The target is the addiction module toxin RelE from an unclassified Acidobacteriota bacterium.

Target sequence: MTYNVIVRPEAEREIQEAFDWYEEQSEGLGLDFLRAADACLSVVQRNPSAFQSVHKQVRRALLRRFPYMLFYLVKEDTIIVLACFHVKRSPADWQRRV

Starting nanobody, numbered sequentially along the chain: QVQLVESGGGVVQPGRSLRLSCAASGSMFVIAGMGWYRQAPGKQRELVASIRYANGKTNYADSVKGRFTISRDNSKNTMYLQMNSLKPEDTAVYYCYALVLRLLNLRNGEEYAYWGQGTQVTVSS

Predicted structure:
Amino acid sequence: MTYNVIVRPEAEREIQEAFDWYEEQSEGLGLDFLRAADACLSVVQRNPSAFQSVHKQVRRALLRRFPYMLFYLVKEDTIIVLACFHVKRSPADWQRRV
Amino acid sequence: QVQLVESGGGVVQPGRSLRLSCAASGSMFVIAGMGWYRQAPGKQRELVASIRYANGKTNYADSVKGRFTISRDNSKNTMYLQMNSLKPEDTAVYYCYALVLRLLNLRNGEEYAYWGQGTQVTVSS
């Protein structure tokens, strides 16, 4: 069974902001960031329980090569991506979204 | 799926201004760029202005340089076209477009184009 994936508006903005920032640093780097995020989402989609829970039902998945994390929860057949944070950003900022 | 909604078109006298807006909505995408095309009756659709989201680089048709300004609101997925010193030659249907990258279907970084329905701009006495 393939899980549906929903990315919350806040997380979409964070992914867009990171893409813009990396692409501004070097042409093509933003696409590399998206590839890392996409690969991470694909792993989560195939096995939503692969990553540890970090706050109630919310799980954290680290991106390869970039210092960013995806925070998500699973409801029934759906994965809900709550945030895409730089590793130094305060957990409190996404905890208010739960 | 991405939806684009234009607004701000209308009828104005020569020399006046209009501001067009285009709001992008949907899920599972990142915007790489947005822009405007226009099509006057009996003419081919032409690029008016475009903006790349990452670096803010703009491109304008020669016929609108110095009069039109494209900009974006990072917080709202909204793009604007400020049209100053309008001329009868600017009369056309204006179409918003967006180039997006799709999450979970990124492939080799292919950009997909989406188009709005168009908004009429008429410049006449």
């Amino acid at each position: 069974m393939t899980y549906n994936v929903i990315v919350r508006p806040e997380a979409e903005r964070e992914i867009q902001e990171a893409f813009d920032w990396y692409e501004e640093q070097s042409e093509g780097l933003g696409l590399d960031f998206l590839r890392a995020a996409d690969a991470c989402l694909s792993v989560v989609q195939r096995n939503p329980s692969a990553f540890q829970s970090v706050h109630k039902q919310v799980r954290r998945a680290l991106l390869r090569r970039f210092p960013y994390m995806l925070f998500y929860l699973v409801k029934e057949d759906t994965i809900i991506v709550l945030a895409c944070f730089h590793v130094k950003r305060s957990p409190a900022d996404w905890q208010r979204r739960v | 799926q991405v939806q684009l909604v234009e607004s701000g078109g209308g009828v104005v006298q020569p020399g006046r201004s209009l501001r067009l807006s285009c709001a992008a909505s949907g899920s599972m995408f990142v915007i790489a760029g947005m822009g405007w095309y226009r099509q006057a009756p009996g003419k081919q659709r032409e690029l008016v202005a475009s903006i790349r989201y990452a670096n803010g680089k703009t491109n304008y048709a020669d016929s609108v340089k110095g009069r039109f300004t494209i900009s974006r609101d990072n917080s709202k997925n909204t793009m604007y076209l400020q049209m100053n010193s309008l001329k009868p030659e600017d009369t056309a249907v204006y179409y918003c477009y967006a180039l997006v990258l799709r999450l979970l279907n990124l492939r080799n970084g292919e950009e997909y184009a989406y188009w709005g329905q168009g908004t009429q701009v008429t410049v006449s006495s």

All structures and binding effects are computed rather than measured.

V30Y/I31L appears strongly detrimental to predicted binding. In the starting binder's CDR1, V30 rests against target F19 and L34, and I31 makes a backbone hydrogen bond with target Q16. The mutant cannot be placed reliably. Tyrosine may be too large for the valine site, but the two changes are not separated.

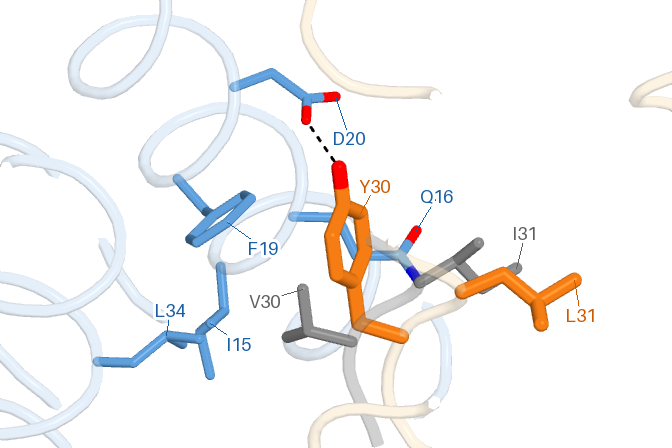
V30Y/I31L near target Q16, F19 and L34, with old side chains gray, new ones orange and target residues blue. Throughout, dashed lines are the polar contacts of just the one model drawn; a bond that most other predictions lack is treated as absent in the text.

For R102K/L104V in CDR3, the prediction is much worse binding. Position 102 has little target contact with either residue. L104 lies against target V5 and L41 and forms a backbone hydrogen bond with target D38, whereas valine only grazes D38 and L41. Neighboring binder residues gain contacts, but these apparently cannot compensate for the shorter side chain.

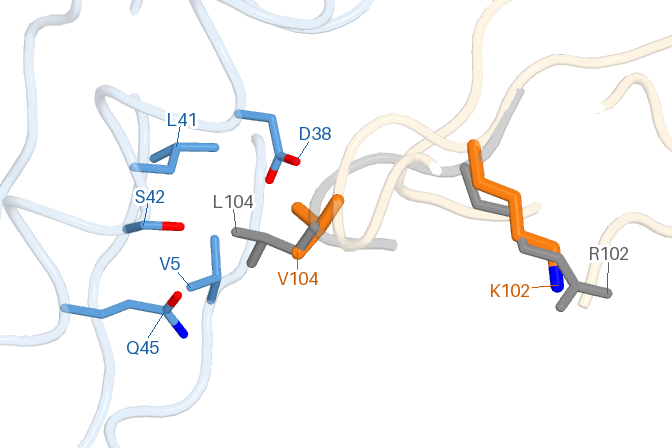
R102K/L104V near target V5, D38 and L41.

Given M28N/I31G, the binder is expected to fall far short of the incumbent, still the starting design. M28 covers V5 and V7 on a target strand and makes a backbone hydrogen bond with target E12. No dependable pose emerges. Asparagine offers less nonpolar surface and glycine may loosen CDR1, so either could contribute.

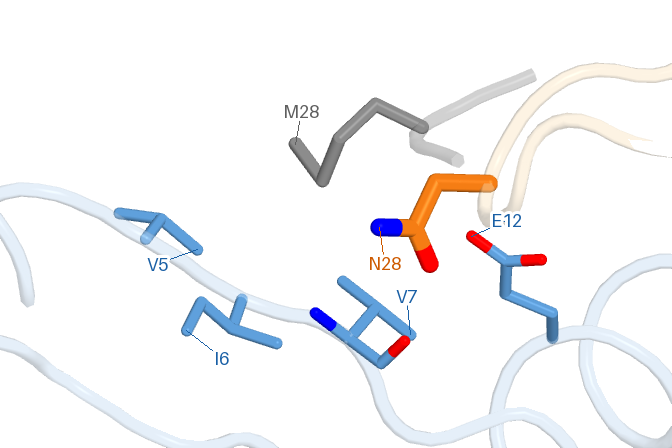
M28N, laid onto the earlier design's pose, near target V5, V7 and E12.

With L101E, the binder is predicted to bind much less readily. Leucine in this CDR3 position touches target F19 and L34, while glutamate keeps only L34. This single change suggests that the hydrophobic patch accommodates a carboxylate poorly.

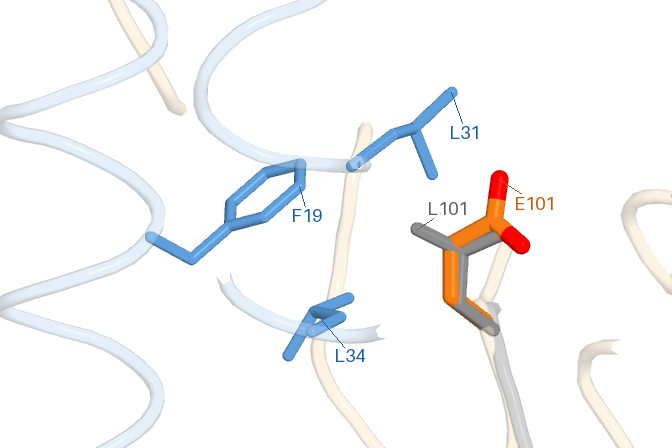
L101E near target F19, L31 and L34.

Engagement by the L104I mutant weakens in the model. Isoleucine keeps target V5 but loses L41, and the backbone hydrogen bond to target D38 passes to binder N105. The two side chains are isomers, so shape evidently matters here as well as hydrophobicity.

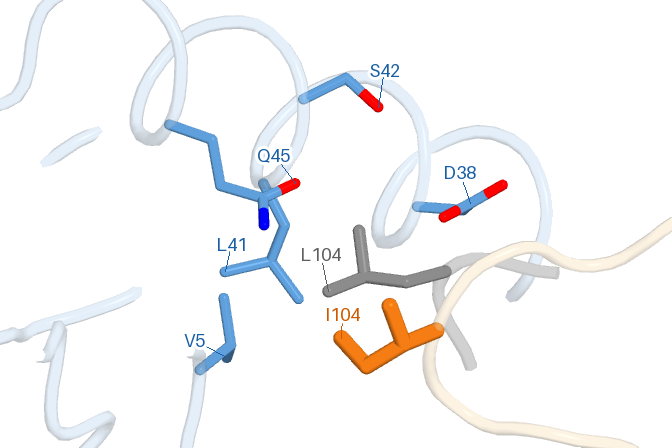
L104I near target V5, D38 and L41.

M28R/Y53F is predicted to make the binder bind better, and the mutant becomes the incumbent. R28 preserves methionine's contacts with target V5, V7 and E12, plausibly using its long aliphatic stem. In CDR2, F53 only brushes target Q16 and D20, as tyrosine did. These contacts do not explain the gain or assign it to either change.

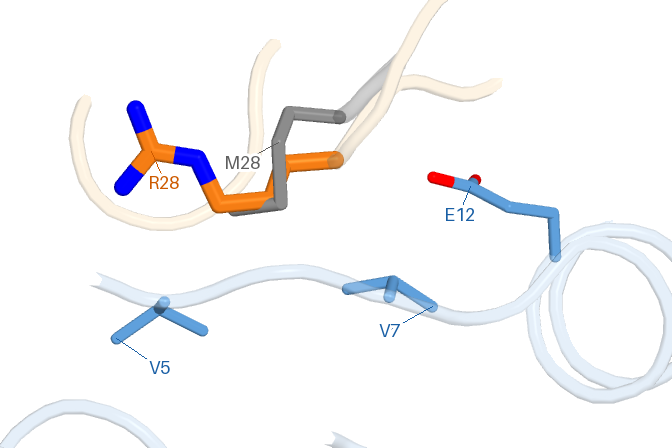
M28R near target V5, V7 and E12.

I31H/A54H appears highly unfavorable for predicted binding. H31 retains the backbone bond to target Q16, and H54 in CDR2 adds target D20 to alanine's contact with E23. The penalty is not evident from these contacts.

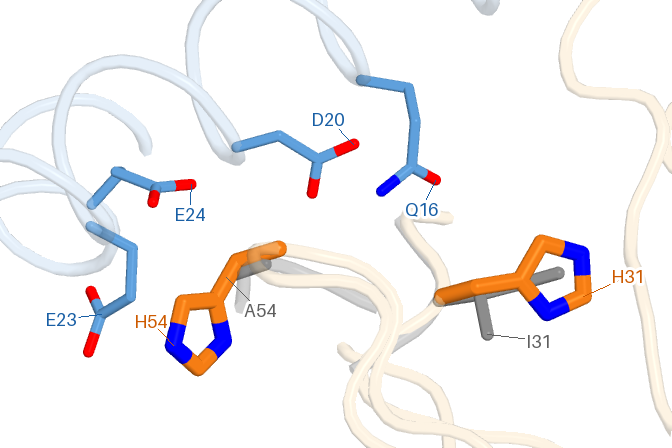
I31H/A54H near target Q16, D20 and E23.

For S27P/I31F/L106M, the computed outcome is much worse. Proline lacks the hydroxyl of S27 in CDR1 and loses the incumbent's hydrogen bond to the target V7 backbone. F31 keeps the bond to target Q16. In CDR3, L106 spans target L31, L34, R35 and D38, and methionine gives up L31. Binder V30 and L104 also lose contacts, so the cost may be distributed.

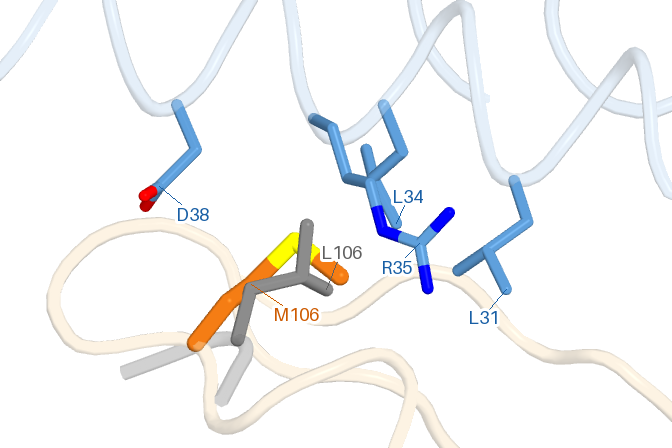
L106M near target L31, L34, R35 and D38.

Given S27K/F29Y/L104Y, binding is expected to fall well below the incumbent's. The original residues bond to target V7, E12 and D38, respectively, and L104 also lies against target V5, L41 and S42. The mutant's placement is uncertain. Crowding by tyrosine at 104 is one possible cause.

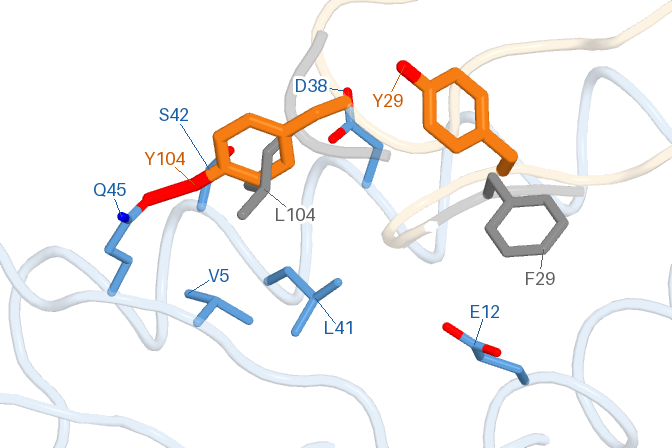
F29Y/L104Y near target V5, E12, D38 and L41.

Carrying S27D/V30E, the binder is predicted to bind far less readily, and no reliable complex is obtained. Glutamate replaces a valine that sits against target Q16, F19 and L34. Two added negative charges may also be repelled by nearby target E12 and D20.

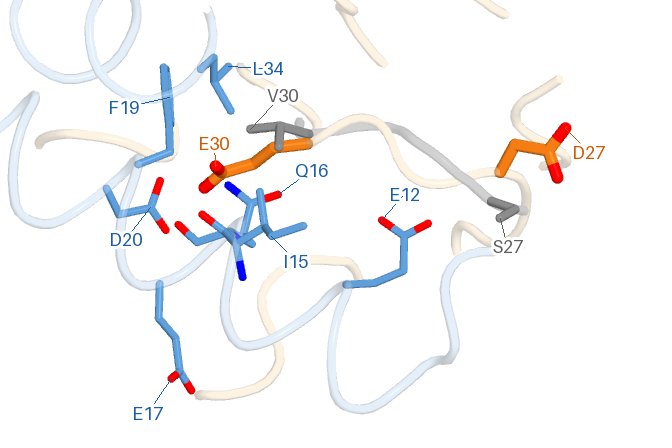
S27D/V30E, laid onto the earlier design's pose, near target E12, F19, D20 and L34.

Modelled engagement by L101Q/L106P drops sharply. Q101 loses target F19, as glutamate did, and P106 keeps none of leucine's contacts along the target helix. Both changes withdraw nonpolar contact, and proline may also distort CDR3.

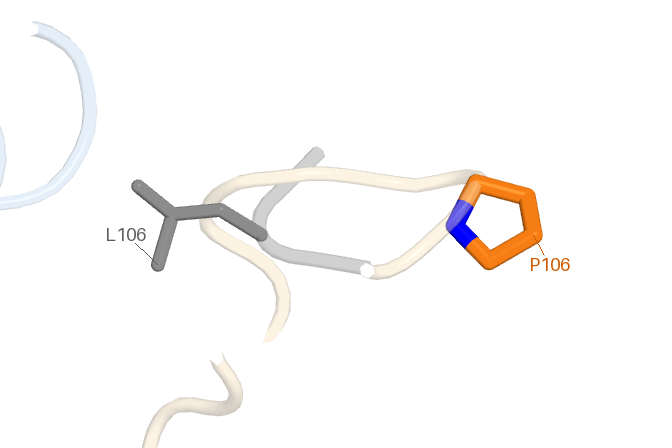
L106P, with the old binder laid onto the new pose and no target residue close enough to draw.

F29H/N108T makes the binder much worse in the prediction. N108 in CDR3 scarcely reaches target R35, while threonine contacts L34, R35 and D38 and hydrogen-bonds to D38. However, H29 loses the backbone bond to target E12, and binder S27, V30 and L106 each lose a contact. The local gain seems outweighed by these wider losses.

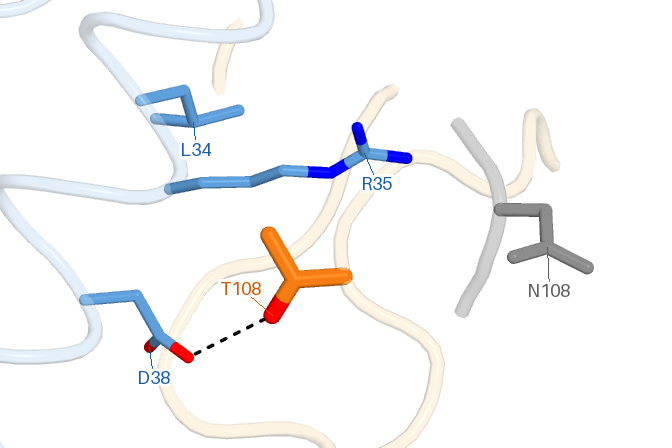
N108T, with the old binder laid onto the new pose, near target L34, R35 and D38.

S27E/L106F appears detrimental to predicted binding. E27 loses serine's bond to the target V7 backbone and sits close to the like-charged target E12. F106 retains target L34, R35 and D38 but not L31. New contacts from binder R28 and L101 apparently do not make up the difference.

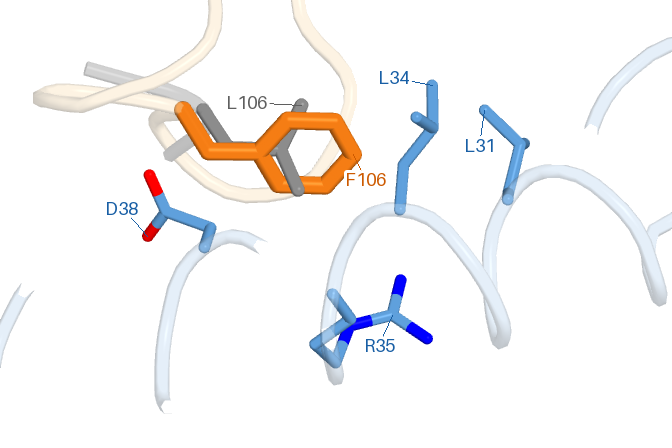
L106F near target L31, L34, R35 and D38.

For E111P, the prediction is better binding, and the change is carried forward. Neither residue at this CDR3 position holds a stable target contact. Elsewhere, binder R52 gains a salt bridge with target E23 and L103 reaches target A37, while L106 loses target L31. The benefit is probably indirect, perhaps from a stiffer loop or the removal of a negative charge.

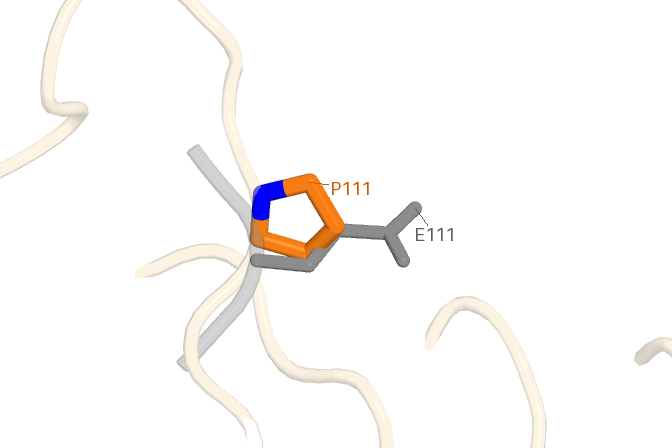
E111P, with no target residue close enough to draw.

Given F29L/L101F/G109L, the binder is expected to roughly equal the incumbent, which is retained. L29 forms a backbone bond with target E12, F101 adds target L31 to F19 and L34, and L109 in CDR3 settles against target L31 and R35, which glycine hardly touched. Losses at binder S27, V30 and L103 may cancel these gains.

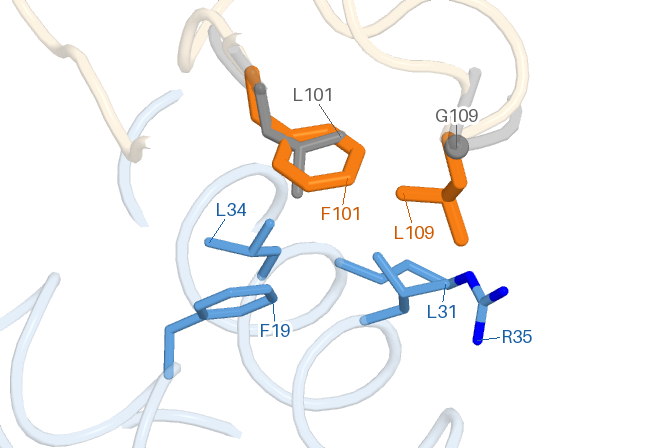
L101F/G109L near target F19, L31, L34 and R35.

With S27Y/A54V/G109H, the binder is predicted to bind much less readily. All three changes enlarge small residues: S27 bonded to the target V7 backbone, A54 against target E23, and G109 near target L31 and R35. Crowding is plausible, but without a trustworthy pose it cannot be located.

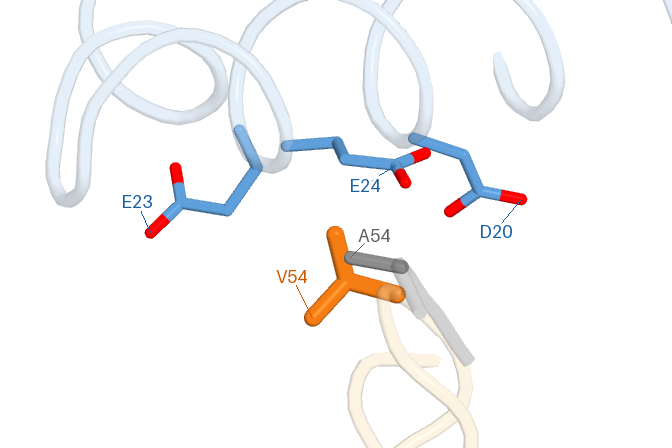
A54V near target D20, E23 and E24.

Engagement by A32T/F53W/R102I strengthens in the model, and this mutant becomes the incumbent. T32 in CDR1 and W53 turn glancing contacts into packing against target F19 and Q16, respectively, while I102, like arginine, has no persistent contact. Binder F29 gains a backbone bond to target E12 and L103 gains target L34, although losses include the salt bridge from framework R72 to target D20. Fuller coverage of the target helix may explain the gain, but no change is isolated.

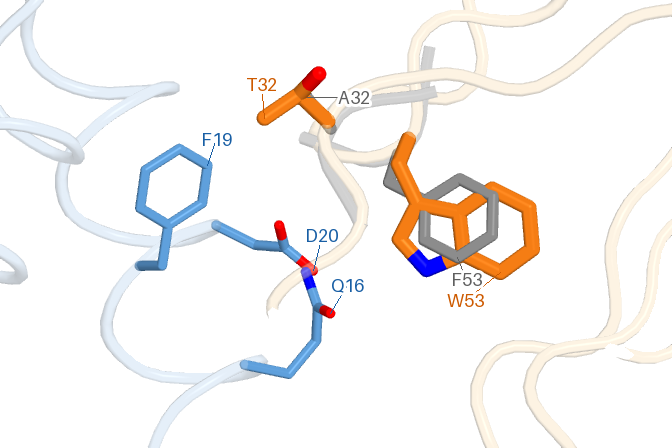
A32T/F53W near target Q16, F19 and D20.

L104D is predicted to make the binder bind worse. Aspartate gives up target V5, L41 and S42 and the backbone bond to D38, and binder R28, F29 and W53 also lose contacts. A short acidic side chain probably suits neither the nonpolar site nor the adjacent target D38.

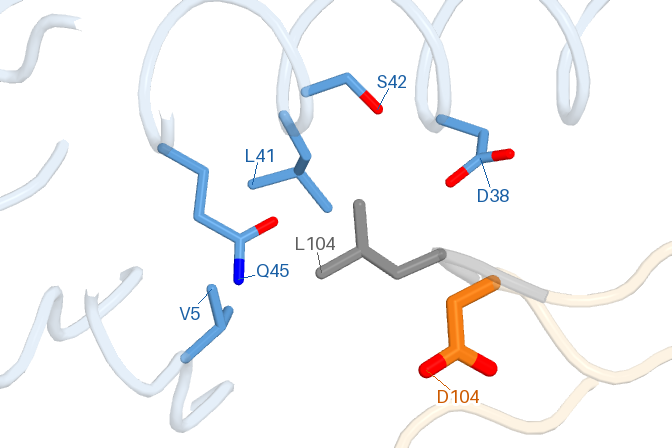
L104D near target V5, D38, L41 and S42.

R28N/L104N appears unfavorable for predicted binding. N28 hydrogen-bonds to the backbone of target V5 and V7 but no longer packs against V5. N104 keeps the backbone bond to target D38 without leucine's packing. Hydrogen bonds seem not to substitute for nonpolar coverage here.

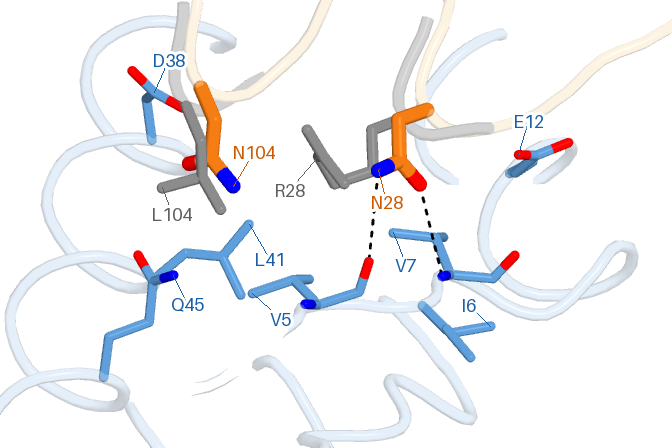
R28N/L104N near target V5, V7, D38 and L41.

The best design carries M28R/A32T/Y53W/R102I/E111P. It has a confidently modelled interface and is predicted to bind far better than the starting nanobody.

Final sequence: QVQLVESGGGVVQPGRSLRLSCAASGSRFVITGMGWYRQAPGKQRELVASIRWANGKTNYADSVKGRFTISRDNSKNTMYLQMNSLKPEDTAVYYCYALVLILLNLRNGEPYAYWGQGTQVTVSS

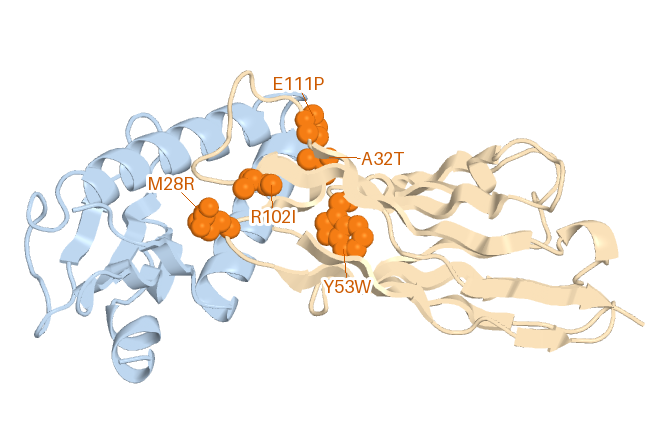
The final complex, with the target pale blue, the binder pale orange and side chains that differ from the start as orange spheres.

The predictions favor a binder that covers this target's nonpolar patches with well-fitted side chains. Binder V30, T32 and L101 meet target F19, while V30, L101, L103 and L106 meet target L34. Position 101 favors a hydrophobic residue, with phenylalanine tolerated in one combination. At 104, leucine is preferred over every alternative tried, spanning target V5, L41 and S42. Position 28 appears to suit a long side chain, arginine or methionine, across target V5 and V7.

Backbone hydrogen bonds from binder positions 28, 29, 31 and 104 to target E12, Q16 and D38 accompany this packing. In CDR2, R52 pairs with target E23, W53 covers target Q16, and a small A54 sits against target D20 and E23. Proline is favored at 111, away from direct contact.

The predictions argue against acidic or short polar residues at 101 and 104. They also favor keeping binder S27, V30, I31, A54 and L106, although these were replaced only in combination with other changes.